# Editing a minibinder against DivK

An exposed aspartate, set in a loop between a phenylalanine and an isoleucine, is the landmark of this site on DivK, a bacterial two-component response regulator of the cell cycle. Our binder is a helical protein of 69 residues. All structures and outcomes here are computed predictions of the interface, not measurements.

Target sequence: MGRECNARRARAAPLSARLQSVEGRKLVVYIEDNPSNFALARKILELSGDYEVIGAKDGVSGLALVRDRRPDVVLLDLDLPGISGIEVVQRIRATPDIAATPVLAVTASVMKRERRQAMDAGCDRFIEKPFDIHELRSQVDEVAAIQR

Starting binder: QSSEEIEKFRKQLEAIMAIVEKLIKTSPNGEIFKNLYDNLKKTAEHGRFSRETVREAREILRELIADSQ

Computed backbone of the complex, before any changes:
Amino acid sequence: MGRECNARRARAAPLSARLQSVEGRKLVVYIEDNPSNFALARKILELSGDYEVIGAKDGVSGLALVRDRRPDVVLLDLDLPGISGIEVVQRIRATPDIAATPVLAVTASVMKRERRQAMDAGCDRFIEKPFDIHELRSQVDEVAAIQR
Amino acid sequence: QSSEEIEKFRKQLEAIMAIVEKLIKTSPNGEIFKNLYDNLKKTAEHGRFSRETVREAREILRELIADSQ
């Protein structure tokens, strides 16, 4: 039903339509090789209507996607096949056109050293997996508001 | 939010988590339900027992069940 999508954007309730409007939806690129991790994060983030989430399964394709799509936030698994998430963020910061892109690091590790490494490489925030459903959205909201 | 409401929503979230736990074993894509279960467990550990949490957990679950059909 195409009307359902259109009704959410063009319905007769103007305030409700503005709150639910997806014009100006922020774009998230999630670089994550595990499809179930990607699918769950997408459901959590898209639930609010504020985000569209697209993905890449490795660092090289992720970098290409970031350069092509210029997302509002990169959600970045640190443990990727090929080049690591640390190298991905380093390359983002070294590429002038995308250097300011907000980056939220994601990892299963709880070690302070790994958090420090991510922040030193240029990540703006760090979140541990598993995350509560509010923490993911809250962190993405905060990172999306960063002006570098 | 009263302590009575918190207990009500805790029980509702736990009921959702029990459903998710069964889906780990019975669904062709049990991994996504394991991930949901782990995330809801973290949510509960952080004490997030609210109407909004329960509503969101139900909606996420419903959509994942629909996607797995």

The aspartate is target D132, in the P130–F131–D132 loop. Beside it, one target helix presents S36, L40, K43, I44 and L47, and another presents I133, H134 and R137. The binder meets them mainly with its second and third helices. Each design makes two edits to the binder and is compared with the reference, the best design so far.

## 1. N39D and K42A

Binder N39 rests against target L40 and F131 and hydrogen-bonds to the F131 backbone, while binder K42 lies along the target loop. The pair is classified as strongly affinity-reducing in the prediction.

No reliable pose emerges. Aspartate cannot donate a hydrogen bond as asparagine can, and alanine is too short to cover the loop, so either edit could be responsible. The starting binder remains the reference.

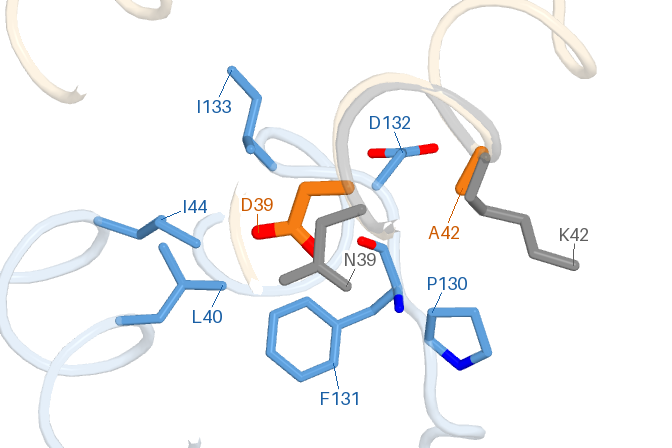
N39D and K42A, laid onto the earlier pose near target L40 and P130–I133, with old side chains gray, new ones orange and target residues blue. Each close-up shows one of several predicted models, with close polar atoms joined by dashes; the discussion ignores those that don't recur across predictions.

## 2. L40F and A57G

The binder's own L40 only grazes target I133, and its A57 makes no stable contact. This mutant is expected to bind less tightly than the reference.

Neither new residue holds a target contact, so the interface offers little explanation. A bulky ring and a flexible glycine may disturb the binder's own helices.

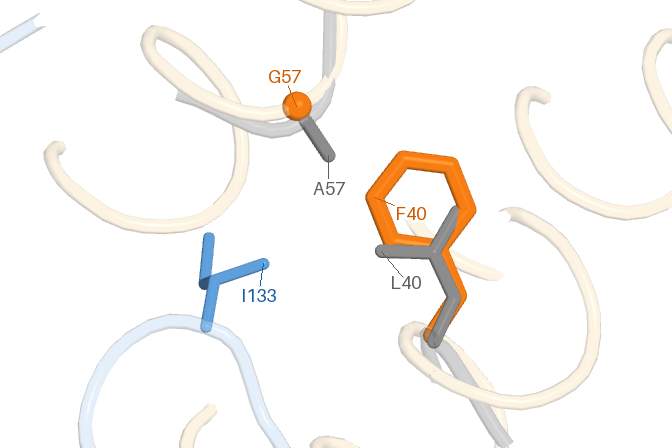
L40F and A57G, shown with target I133.

## 3. K42Y and E59D

Binder K42 covers target P130, F131 and D132, and binder E59 leans on target L47. According to the model, these edits likely diminish binding greatly.

Both replacements keep those partners, and binder L40 settles against target I133. However, binder H46 loses its hydrogen bond and packing with target D132, and binder R48 stops packing there. The rigid tyrosine may unsettle these neighbours, though the shorter aspartate could also contribute.

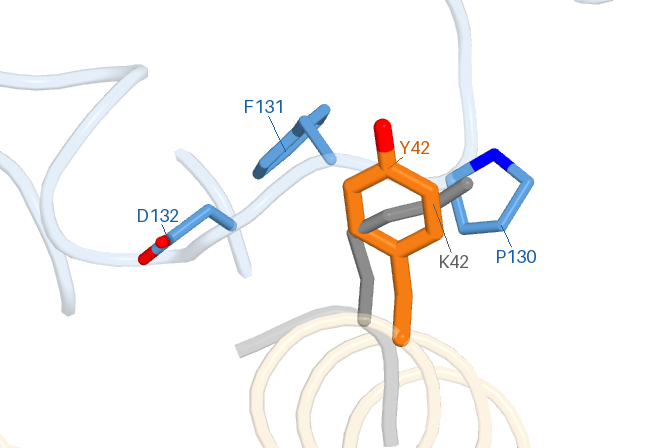
K42Y beside target P130, F131 and D132.

## 4. D38E and L64N

Binder D38 touches target P130, and binder L64 rests on target K43. The predicted call is much worse.

E38 keeps its contact, N64 adds a hydrogen bond to target K43, and binder K42 pairs with target E128. Yet binder E63 loses its salt bridge to K43, and binder N39 leaves target L40. New polar contacts may be poor compensation for removing a hydrophobic side chain here.

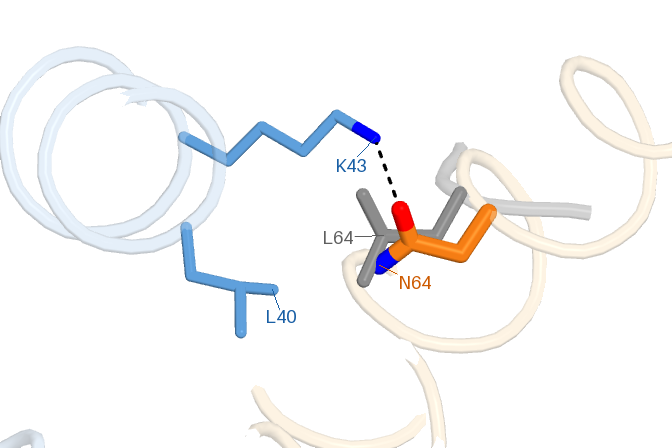
L64N beside target L40 and K43.

## 5. N35A and L64F

Binder N35 hydrogen-bonds to target S36 and N37, while binder L64 lies against target K43. The pair is likely an improvement in predicted binding, and it becomes the reference.

A35 simply packs against target S36, which also gains a hydrogen bond to the backbone of binder I32, although binder E31 loses its hold nearby. F64 spans target L40 and K43. Alanine may let the helix sit closer, while the ring plausibly covers both the leucine and the lysine's hydrocarbon stem.

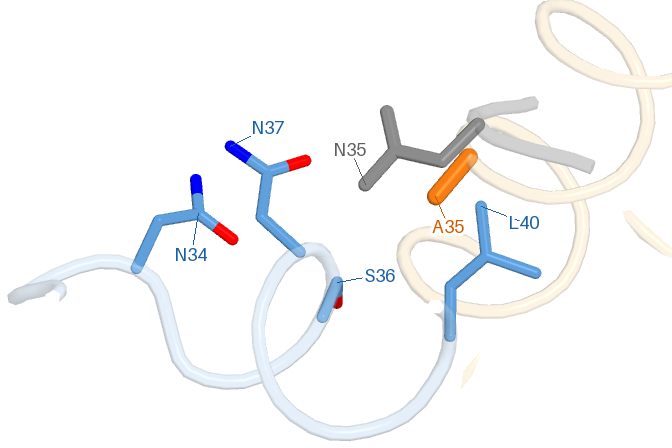
N35A near target N34, S36, N37 and L40.

## 6. I32L and E56I

Binder I32 meets target S36 through its backbone. Binder E56 touches target L47 and forms a salt bridge with target R137. The model classifies the pair as affinity-enhancing, so both edits carry forward.

L32 keeps the backbone hydrogen bond and adds packing on S36. I56 reaches target I133, while binder E52 takes over the pairing with R137. The gain may come from extra nonpolar contact at either position.

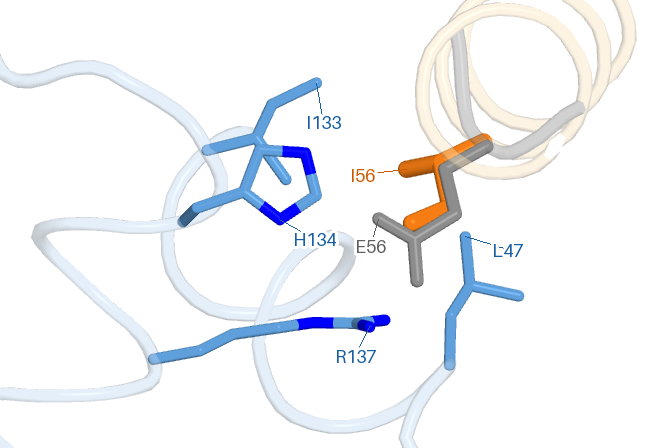
E56I among target L47, I133, H134 and R137.

## 7. L40P and R48A

Binder L40 brushes target I133. Binder R48, in the loop between the two helices, pairs with target D132 and touches H134. This mutant is expected to bind far more weakly than the reference.

The model finds no dependable pose. The arginine's contacts are removed, but proline is a strong suspect, since it interrupts backbone hydrogen bonding in the middle of a helix.

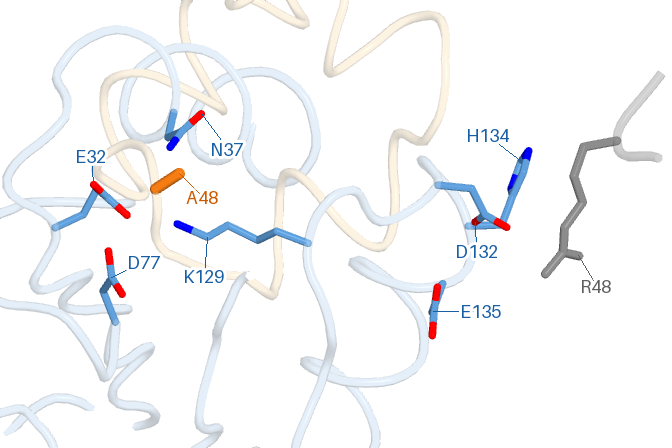
R48A, laid onto the earlier pose, with target residues including D132, H134 and E135.

## 8. N39S and D67E

Binder N39 touches target L40 and hydrogen-bonds to the F131 backbone. Binder D67 has no stable contact in this reference. The model suggests that these edits enhance binding, and they join the reference.

S39 keeps the backbone hydrogen bond but leaves target L40, and binder T43 stops packing on target D132. E67 only skims target K43. The contacts do not clearly explain the gain, though serine may make the same bond with less crowding.

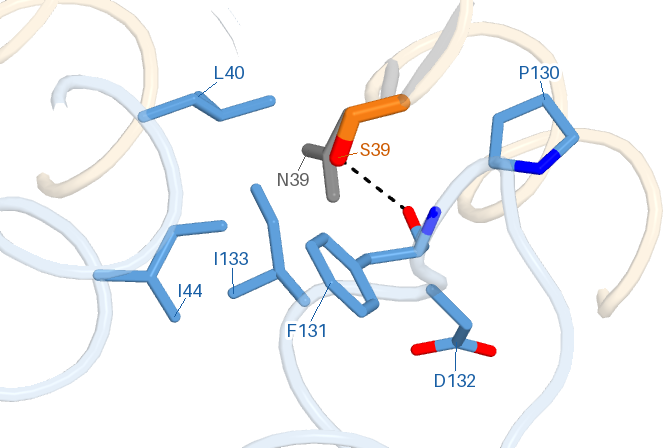
N39S near target L40, I44 and P130–I133.

## 9. A35E and T43L

Binder A35 sits against target S36, and binder T43 hydrogen-bonds to the backbone of target I133. Here the computed call is worse.

E35 extends to target N37, and L43 packs on I133 but has no hydroxyl for the hydrogen bond. Binder E52 also loses target R137, and binder I60 leaves target L40. Losing the backbone bond may be costly, as may crowding a charge into position 35.

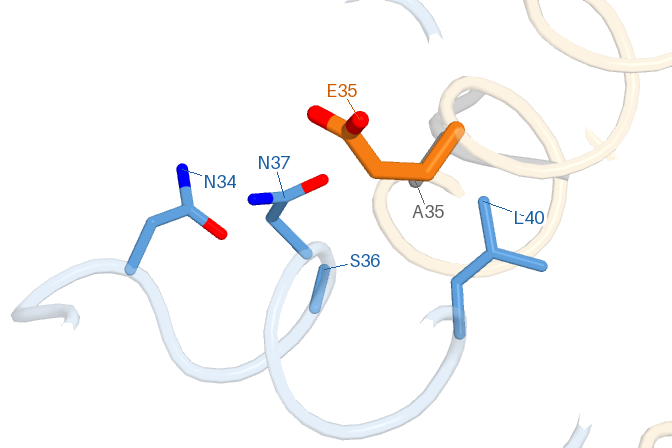
A35E near target N34, S36, N37 and L40.

## 10. L40I and K42R

Binder L40 has only a glancing contact with target I133, while binder K42 runs along the target loop. The pair is likely a wash for predicted binding, so the reference stands.

I40 makes no stable contact. R42 keeps the loop packing and adds a salt bridge to target E128 and a hydrogen bond to the P130 backbone. A long, basic side chain seems to suit this position, but the extra bonds bring no net gain in this pairing.

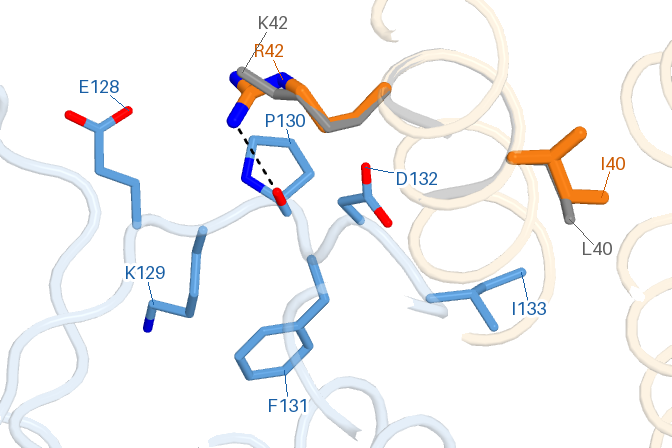
K42R and L40I beside target E128–I133.

## 11. A35P and R48L

Binder A35 touches target S36. Binder R48 packs on target D132 and H134 and forms a salt bridge with the aspartate. The predicted classification is strongly affinity-reducing.

P35 reaches target L40 as well as S36. L48 keeps the packing without the charge, and binder E52 and I56 both lose target R137. As in design 7, an arginine edit arrives with a helical proline, which could account for the loss by itself.

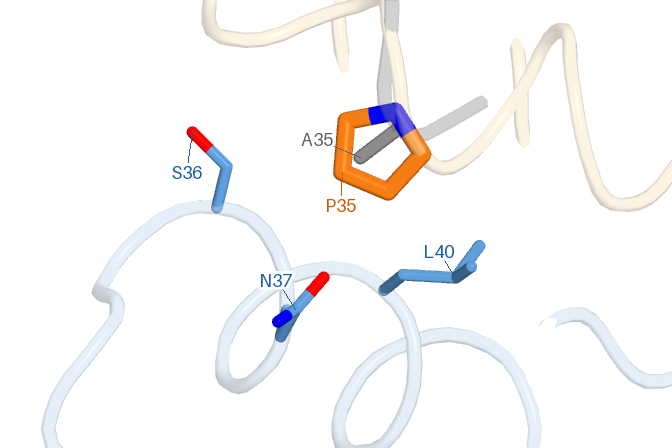
A35P beside target S36, N37 and L40.

## 12. L36D and E59H

Binder L36 just brushes target L40, and binder E59 rests on target L47. The mutant is predicted to bind much less tightly than the reference.

No trustworthy pose results. Aspartate puts a charge beside a hydrophobic target residue and may weaken the binder's own packing. Histidine's effect cannot be separated from this.

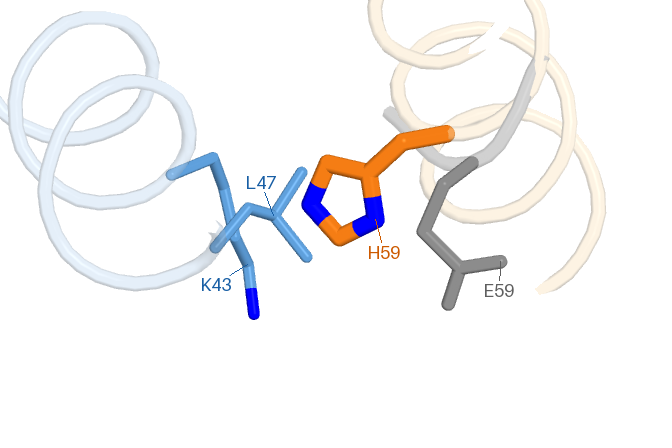
E59H, laid onto the earlier pose, near target K43 and L47.

## 13. E31D and S68A

Binder E31 now only grazes target S36, and binder S68 has no stable contact. From what the model says, these edits likely leave binding about the same, and neither is kept.

D31 remains marginal, A68 stays uninvolved, and binder L36 gains packing on target L40. Conservative changes at the rim probably have little to disturb.

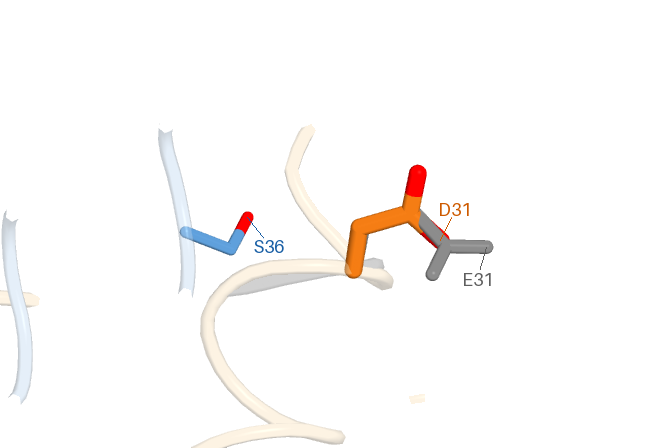
E31D beside target S36.

## 14. E31K and F64K

Binder E31 is peripheral to target S36, while binder F64 covers target A39, L40 and K43. The model's call is worse.

K31 stays peripheral, and K64 manages only a faint touch on target A39. Losing the aromatic cover, and bringing a positive charge near target K43, is the likelier cause. This agrees with designs 4 and 5.

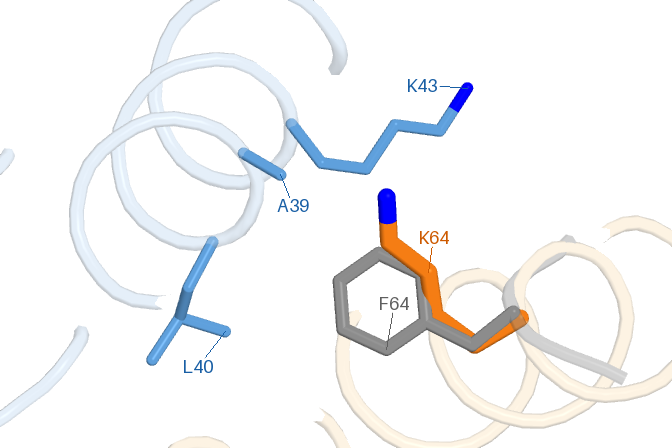
F64K near target A39, L40 and K43.

## 15. A35V and R48G

Binder A35 packs on target S36, and binder R48 engages target D132 and H134. The pair is likely a wash in the prediction, leaving the reference unchanged.

V35 adds contact with target L40, while G48 has no stable contact. Unless valine offsets a real loss, the arginine's salt bridge is dispensable. That points toward the prolines in designs 7 and 11.

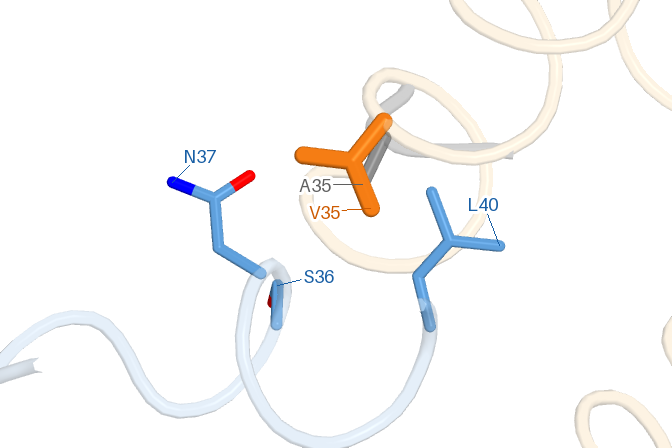
A35V beside target S36, N37 and L40.

## 16. E52A and E59I

Binder E52 pairs with target R137, and binder E59 leans on target L47. The model classifies this mutant as roughly affinity-neutral, so it is not adopted.

A52 only brushes target H134, and I59 keeps the L47 contact. Binder I56 shifts from target R137 to L47, and binder R55 no longer crowds R137 with a like charge. The salt bridge may be worth little, or these changes may balance its loss.

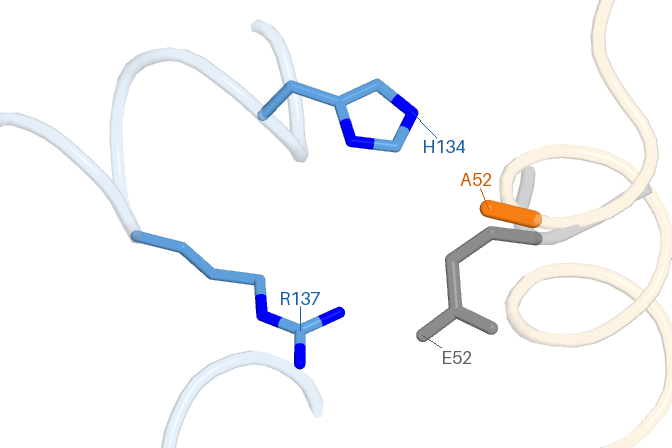
E52A near target H134 and R137.

## The resulting binder

Design 8 is the best overall, carrying I32L, N35A, N39S, E56I, L64F and D67E. Its interface is confidently modelled, and it is predicted to bind far better than the start.

Final binder: QSSEEIEKFRKQLEAIMAIVEKLIKTSPNGELFKALYDSLKKTAEHGRFSRETVRIAREILREFIAESQ

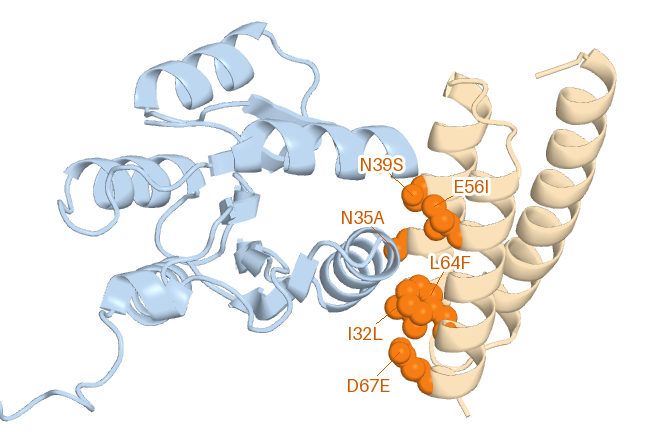
The whole final complex, with the target pale blue, the binder pale orange and side chains that differ from the start as orange spheres.

## What this target wants

The predictions favor nonpolar cover over the target's helices: binder F64 across target A39, L40 and K43, I60 against L40, K43, I44 and L47, and I56 on I133. Near target S36, they favor leucine at binder position 32 and a small nonpolar residue at 35.

Along the target loop, they favor compact hydroxyl side chains, with binder S39 and T43 bonding to the backbones of F131 and I133. A long, basic residue suits binder position 42. Binder H46 bonds to target D132, T53 to H134 and E63 to K43, though none of these is edited. The salt bridges from binder R48 and E52 appear negotiable.

The predictions disfavor helical prolines, polar residues at binder position 64, aspartate at 36 or 39, and alanine or tyrosine at 42. Because every edit comes with a partner, each of these preferences remains an inference.